# Fitting a nanobody to a DUF3630 family protein

How can a binder cover greasy side chains when charged ones lie all around them? This site on a DUF3630 family protein from Burkholderiaceae mixes leucine, valine, methionine and tyrosine with acidic and basic residues, across both helices and strands. Burying nonpolar surface is generally favorable, but taking water from a charged group is costly unless a new partner replaces it.

Target sequence: MDHPLYKLLKKLDEKRLYYSLSRHRSDTILVSVTLVGMRVEVDVFDDGRMDVSCFRGDESVEGFEDLAYALIAEYGD

Starting nanobody: QLQLVESGGGLVQAGGSMRLSCAASRNIRFFPVGWHRQAPGKQRELVAKILVFYTTYADSVKGRFTISRDNTKNTVYLQMNSLKVEDTAVYYCAARDGKNEEEYWGQGTQVTVSS

The predicted pose of the binder on its target:
């Protein structure tokens, strides 16, 4: 099975969303997605779990994989 | 694997109010959920949609209808006020799974507004 990171990146590419990758922990990759008026941070763990933080002004929403895909569907092409 | 069940429809007099419920078989906090309606002989139309940060409404229902959700009950509501005869339709809820690009629909609930 493909690691969930690659499915996430493929969907971001398909929806033409800008993102960057960085690493701050040995067991995670941070996918930073820039949307109109908000930032989305997706921590993708080596076991495939995702922790998602979405920041819009002073508001934040935290969730998991389903939040990431909801935002991609909402804001992507 | 996601099941949606609408309830709350029925007969109501024009000017009245009614609340529809869409109960989900699992947590849908972050799913885009929409209420749609289809009157006889007409195309199905989006009425209201609830997203992570936003709600949107068809122009014909703005100010009269309110979509909301209660995540502790896995339920999305449509509060319909100041009902008009032209609101008569079968109302459907739909939720979208953006990961798998799948859309799940309920079977619908009839709303009939009499004059």
């Amino acid at each position: 099975m493909d690691h969930p990171l690659y499915k996430l990146l493929k969907k971001l590419d398909e929806k033409r969303l800008y993102y960057s990758l960085s690493r701050h922990r040995s067991d995670t990759i941070l996918v930073s997605v820039t949307l109109v008026g908000m930032r989305v941070e997706v921590d993708v763990f080596d076991d495939g779990r995702m922790d998602v933080s979405c920041f819009r002004g002073d508001e934040s929403v935290e969730g998991f994989e389903d939040l990431a895909y909801a935002l991609i569907a909402e804001y992507g092409d | 694997q996601l099941q949606l069940v609408e309830s709350g429809g029925g007969l109501v007099q024009a000017g009245g109010s009614m609340r529809l419920s869409c109960a989900a078989s699992r947590n849908i906090r972050f799913f885009p959920v929409g209420w749609h309606r289809q009157a006889p002989g007409k195309q199905r139309e989006l009425v209201a949609k609830i997203l992570v940060f936003y709600t949107t409404y068809a122009d014909s229902v703005k100010g009269r209808f309110t979509i909301s959700r209660d995540n502790t009950k896995n339920t999305v509501y449509l509060q319909m006020n100041s009902l008009k005869v032209e609101d008569t339709a079968v109302y459907y809820c739909a939720a979208r799974d953006g990961k798998n690009e799948e859309e799940y629909w309920g079977q619908g609930t009839q709303v009939t507004v009499s004059s």

All structures and binding outcomes here are computed rather than measured. Residues are numbered sequentially along each chain, without an antibody numbering scheme.

The nanobody meets the target through three loops, CDR1, CDR2 and CDR3. Each step mutates the working design, the best so far, and is compared with it.

## Step 1: Y54W/R96M

Which binds more strongly, Y54W/R96M or the working design?

Prediction: Neither; they look equivalent.

In the binder's CDR2, Tyr54 only grazes target Glu74 and Tyr75, whereas the larger tryptophan rests against target Met38 and Tyr75. In CDR3, replacing Arg96 with methionine removes a faint contact with target Ala73. The pair brings no net benefit and is not kept.

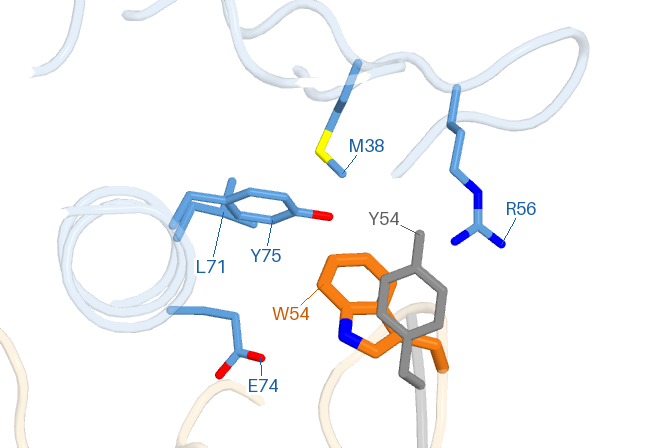
Y54W near target Met38, Glu74 and Tyr75, with the old side chain gray, the new one orange and target residues blue. Here and below, any dashes link polar atoms that lie close in one sampled model; the discussion ignores those that don't recur across predictions.

## Step 2: F53I/Y54H

Would F53I/Y54H make the binder better?

Prediction: Probably not; it looks far worse.

Binder Phe53, in CDR2, lies against Met38, Cys54, Arg56 and Val61 on the target's strands. With isoleucine there and histidine next door, the binder cannot be placed reliably. A branched side chain may fit this patch less well than a flat ring, but either mutation could be responsible.

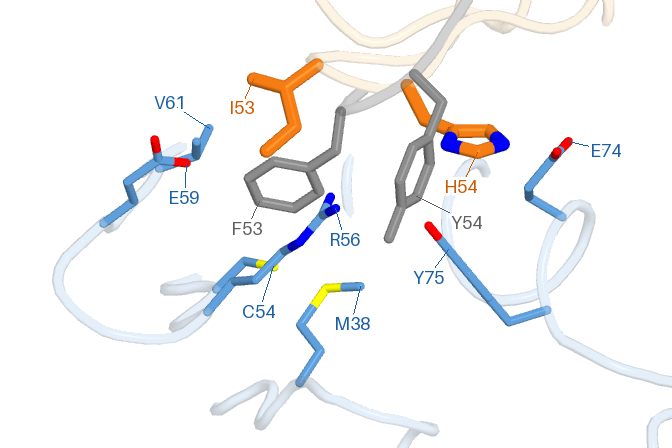
F53I/Y54H beside target Met38, Cys54, Arg56, Val61 and Tyr75.

## Step 3: F30T

How does F30T fare against the target, compared with the working design?

Prediction: It fares far worse.

Phe30, in the binder's CDR1, spans target Val61, Gly63, Asp66 and Leu67. Changing it alone leaves no trustworthy model of the complex. The ring likely serves as an anchor, covering surface that a small, polar threonine cannot.

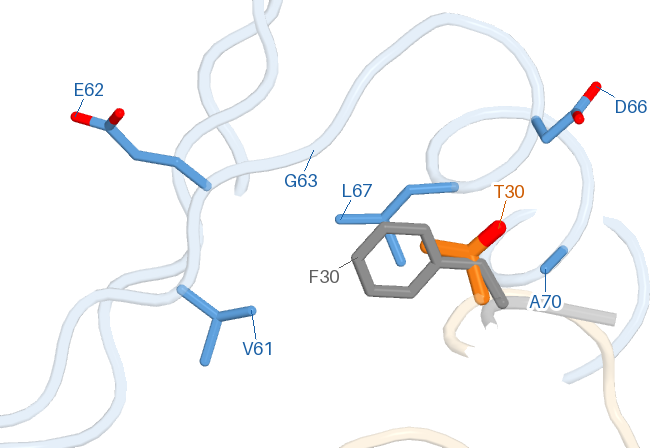
F30T beside target Val61, Gly63, Asp66 and Leu67.

## Step 4: Y54G/K99E

If the binder carried Y54G/K99E, would its binding get stronger?

Prediction: No, it would weaken greatly.

Binder Lys99, in CDR3, forms a salt bridge with target Glu65 and leans on target Lys7 and Tyr69. Glutamate could repel Glu65, even though its charge suits Lys7, and glycine at binder position 54 could loosen CDR2. The variant's placement is too uncertain to confirm either idea.

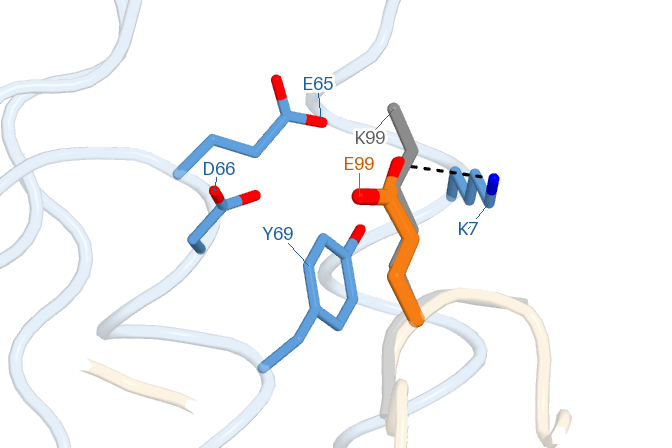
K99E among target Lys7, Glu65, Asp66 and Tyr69.

## Step 5: F53D

Relative to the working design, is F53D a tighter or a looser binder?

Prediction: Neither; the computed affinity is about the same.

Aspartate keeps none of the ring's contacts with the strands, and binder Val52 leaves target Leu67 and Leu71. Meanwhile, binder Leu51 picks up target Ala70 and Leu71, and binder Lys49 reaches target Glu74. This rearrangement may offset the losses. The starting sequence remains the working design.

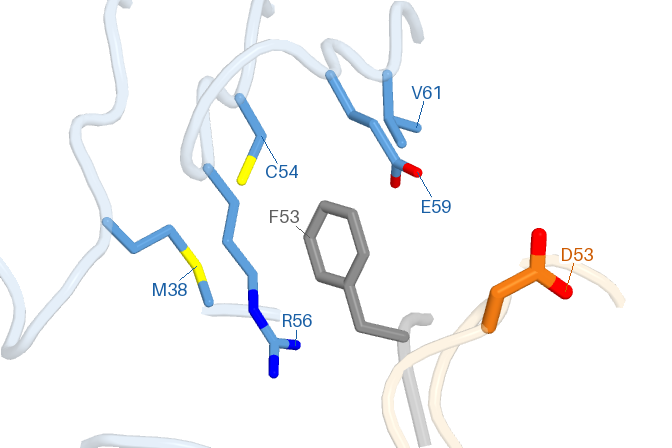
F53D with target Met38, Cys54, Arg56, Glu59 and Val61.

## Step 6: F30S/P32T

Suppose F30S/P32T were introduced. What would happen to binding?

Prediction: It would probably weaken sharply.

The binder's CDR1 gives up both the Phe30 ring and Pro32, which sits against target Ala70, and no convincing bound arrangement emerges. Step 3 suggests that losing the ring could be enough, so the proline's own importance stays unclear.

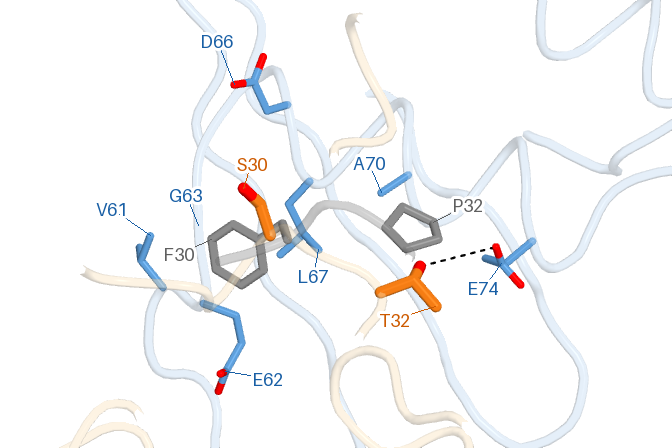
F30S/P32T near target Val61, Asp66, Leu67 and Ala70.

## Step 7: Y54R/G98A

Rank Y54R/G98A against the working design: which binds more strongly?

Prediction: The variant appears stronger.

Where tyrosine only skims the surface, binder Arg54 settles against target Glu74 and Tyr75. It hydrogen-bonds to Glu74, as do the backbones of binder Val52 and Phe53. In CDR3, Ala98 adds a methyl group against target Tyr69. Better hydrogen bonding and snugger packing may both contribute, and both mutations enter the working design.

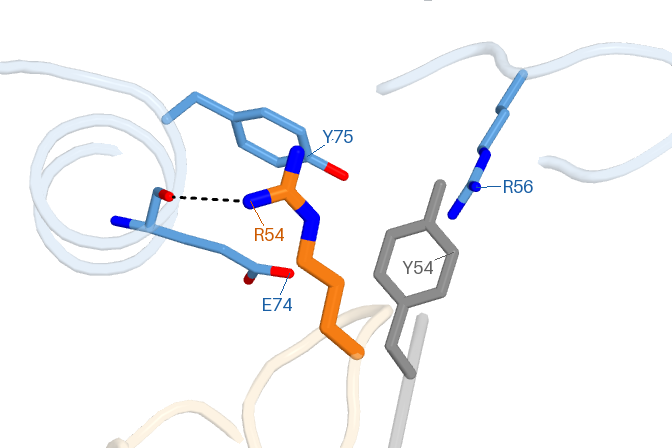
Y54R beside target Arg56, Glu74 and Tyr75.

## Step 8: V52K/R54W

Would V52K/R54W improve the binder?

Prediction: Probably not; it looks much worse.

Binder Val52 nestles against target Leu67 and Leu71, an unwelcoming place for lysine's charge. Tryptophan also removes the binder's Arg54 side chain, which bonds to the backbone of target Glu74. Either could disturb CDR2, though the variant cannot be positioned well enough to tell.

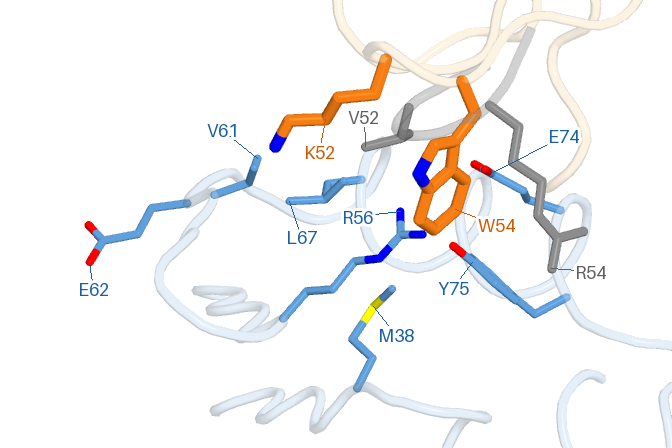
V52K/R54W laid onto the earlier design's pose, near target Leu67, Glu74 and Tyr75.

## Step 9: F53V/N100D

How does F53V/N100D compare with the working design?

Prediction: It fares worse.

Binder Val53 keeps the backbone hydrogen bond to target Glu74 and still touches Tyr75, but lacks the ring's reach to target Met38, Cys54, Arg56, Val61 and Leu71. In CDR3, replacing Asn100 costs a glancing contact with target Lys7. The lost ring seems the likelier cause, although the two mutations are not separated.

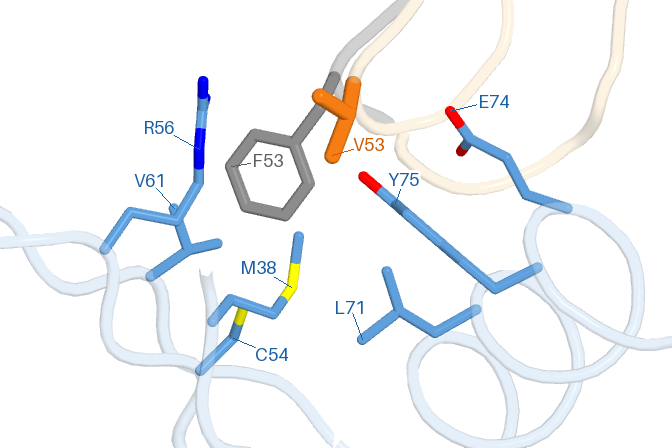
F53V with target Met38, Val61, Leu71, Glu74 and Tyr75.

## Step 10: F31L/R54Y

With F31L/R54Y, would the binder hold the target more strongly?

Prediction: No, its hold would weaken instead.

Back at binder position 54, tyrosine merely brushes target Tyr75. Arginine's hydrogen bonds to target Glu74 disappear, along with the one from the backbone of binder Phe53. Phe31 in CDR1 has only a marginal contact with target Asp66 to lose, so the thinner bonding is a plausible explanation, though leucine could also alter CDR1's shape.

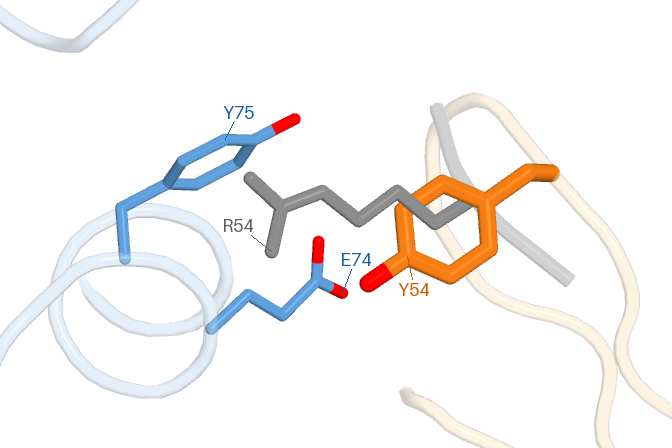
R54Y beside target Glu74 and Tyr75.

## Step 11: A98G/K99L

Does A98G/K99L bind more tightly or more loosely than the working design?

Prediction: More loosely.

Without its methyl group, binder residue 98 hardly reaches target Tyr69. Binder Leu99 still lies against target Glu65 and Tyr69, but cannot form lysine's salt bridge to Glu65. From this pair alone, either loss could account for the result.

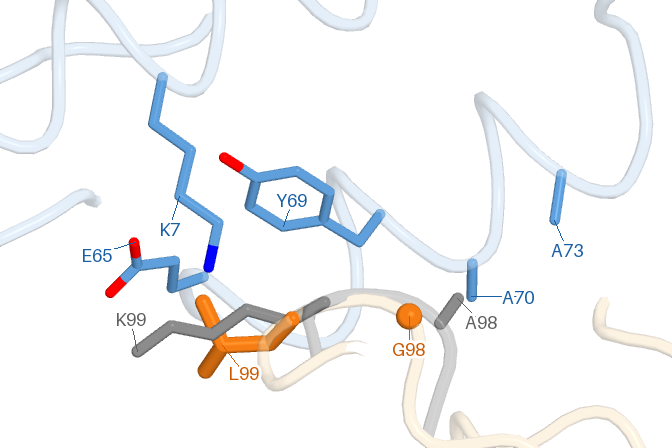
A98G/K99L near target Lys7, Glu65, Tyr69 and Ala73.

## Step 12: K99L

Suppose K99L were introduced alone. What would happen to binding?

Prediction: Probably little change at all.

Binder Leu99 trades the salt bridge for contact along target Glu65, Asp66 and Tyr69, so a positive charge looks dispensable here. This points to A98G as the cost in step 11, perhaps through lost packing or a floppier loop. The working design keeps Lys99.

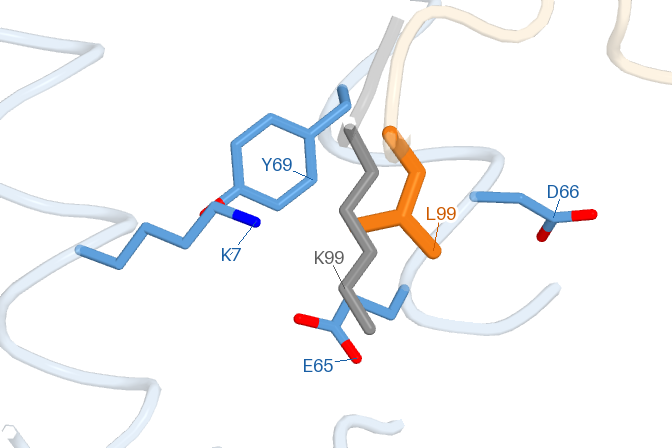
K99L among target Lys7, Glu65, Asp66 and Tyr69.

## Step 13: F53G/K99L

Which is the stronger binder, F53G/K99L or the working design?

Prediction: The working design, by a wide margin.

Binder Gly53 retains only a trace of contact with target Arg56, and neighboring binder Val52 loses its hold on target Leu67, Leu71 and Glu74. Since K99L alone is neutral, F53G is the likely cause. The contacts shift somewhat as they do with the harmless F53D, but this working design has backbone bonds to Glu74 to lose, and glycine adds flexibility. Either may explain the difference.

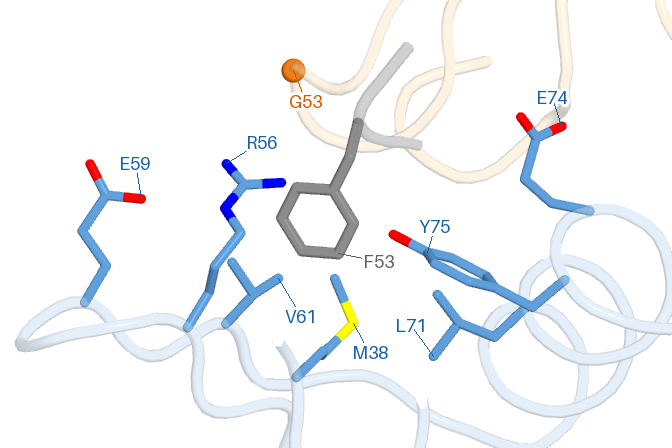
F53G with target Met38, Arg56, Val61, Leu71 and Glu74.

## Step 14: E101L

Would E101L make for a better binder?

Prediction: Probably not; it looks unchanged.

Glu101, in the binder's CDR3, forms a salt bridge with target Lys11, while leucine finds no lasting partner. Surface ion pairs often contribute little because water competes for both charges, which may be the case here. Glu101 stays.

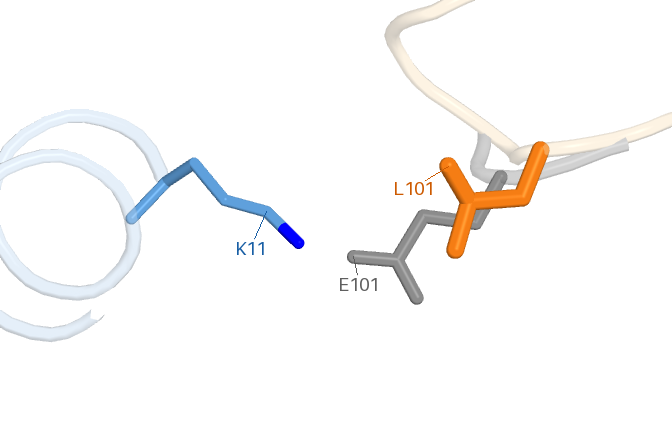
E101L beside target Lys11.

## Step 15: L51N/F53Q

How does L51N/F53Q fare next to the working design?

Prediction: It fares worse.

In the binder's CDR2, Asn51 touches target Glu74 as leucine does. Binder Gln53 preserves the backbone bond to Glu74 and contact with target Met38 and Tyr75, but gives up target Cys54, Arg56, Val61 and Leu71. As in step 9, partial coverage of this patch may be the problem, though Asn51 could share the blame.

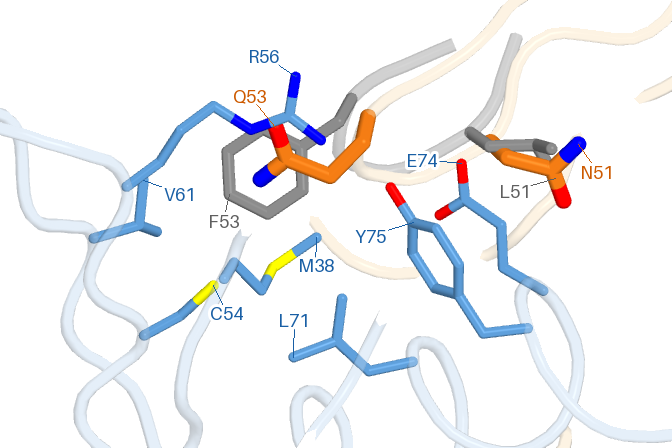
L51N/F53Q near target Met38, Val61, Leu71, Glu74 and Tyr75.

## Step 16: R54Q/K99I

If the binder carried R54Q/K99I, would binding strengthen?

Prediction: Yes, it would get stronger.

Binder Gln54 keeps the backbone hydrogen bond to target Glu74 and the fit against Glu74 and Tyr75. Its side chain bonds to the glutamate's side chain, whereas arginine's bonds to the backbone. Binder Ile99 drops the salt bridge, lies along target Glu65, Asp66 and Tyr69, and retains a backbone bond to target Lys7. The gain could come from either mutation, and both are carried forward.

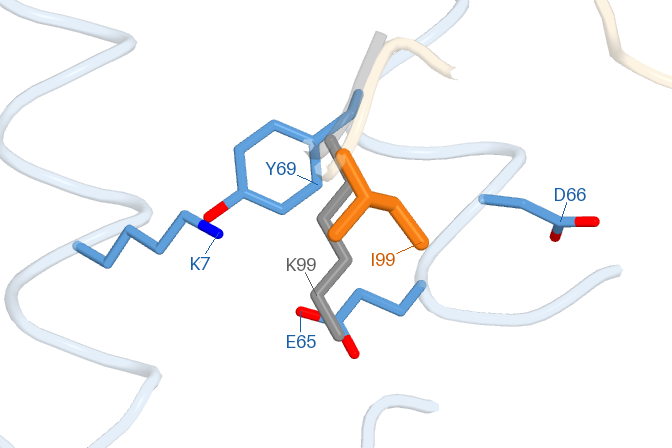
K99I among target Lys7, Glu65, Asp66 and Tyr69.

## Step 17: L51Q

Is L51Q a tighter or a looser binder than the working design?

Prediction: Tighter.

Leucine and glutamine at binder position 51 both rest against target Glu74, so the contacts do not explain the gain. A long polar side chain may simply be a more comfortable neighbor for a carboxylate. Gln51 joins the working design.

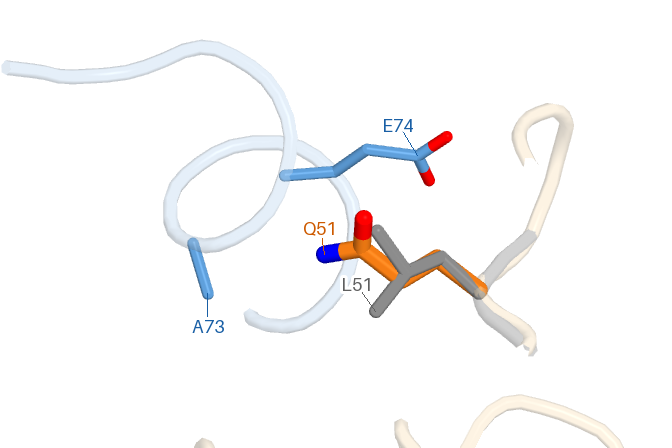
L51Q beside target Ala73 and Glu74.

## Step 18: R29Y

Suppose the binder took on R29Y. How would binding respond?

Prediction: It would probably weaken.

Arg29, in the binder's CDR1, sits just within reach of target Glu62, and tyrosine makes no consistent contact. So small a change explains little, although losing longer-range attraction to this acidic surface is one possibility. Arg29 stays.

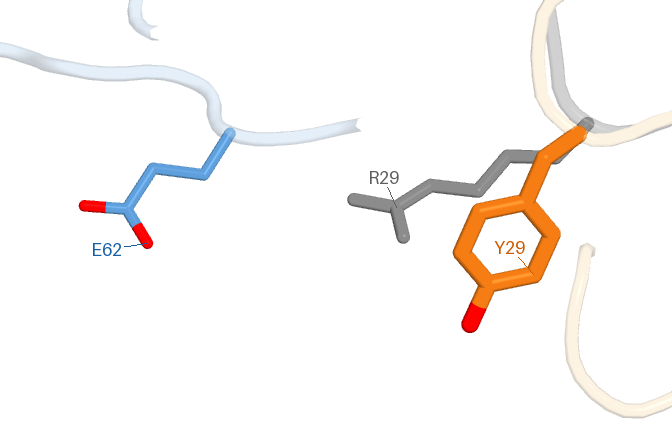
R29Y near target Glu62.

## The resulting design

The best design of the series comes from step 17 and carries L51Q/Y54Q/G98A/K99I relative to the start. It is predicted to bind far better than the starting nanobody, and its interface is modelled with confidence.

Final sequence: QLQLVESGGGLVQAGGSMRLSCAASRNIRFFPVGWHRQAPGKQRELVAKIQVFQTTYADSVKGRFTISRDNTKNTVYLQMNSLKVEDTAVYYCAARDAINEEEYWGQGTQVTVSS

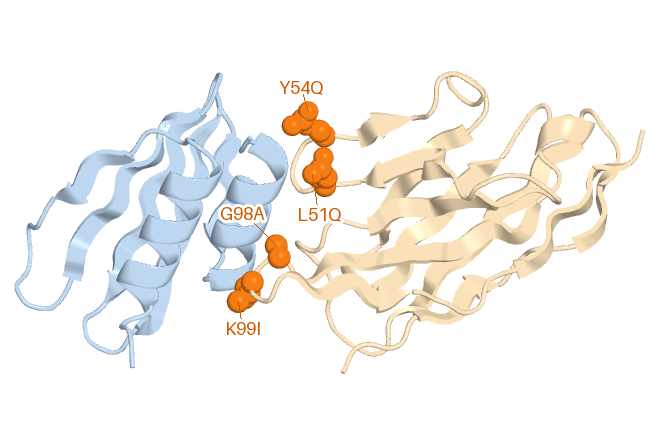
The whole final complex, with the target pale blue, the binder pale orange and side chains that differ from the start as orange spheres.

## What this target wants from a binder

The predictions favor a nonpolar core built from CDR1 and CDR2. Binder Phe30 covers target Val61, Asp66 and Leu67, binder Val52 meets target Leu67 and Leu71, and binder Phe53 bridges the target's strands and helix. Beside this core, they favor surrounding target Glu74 with backbone hydrogen bonds from binder residues 52 to 54 and with long polar side chains, best represented here by glutamines at 51 and 54.

In CDR3, the favored combination is a small alanine at 98 and an aliphatic isoleucine at 99, both against target Tyr69. The salt bridges from binder positions 99 and 101 appear optional.

The predictions argue against small polar residues at binder position 30, tyrosine at 29, glycine at 98, and replacing Phe53 once CDR2 is bonded to target Glu74. Lysine at binder position 52 and glutamate at 99 also look risky, although each appears only alongside another mutation.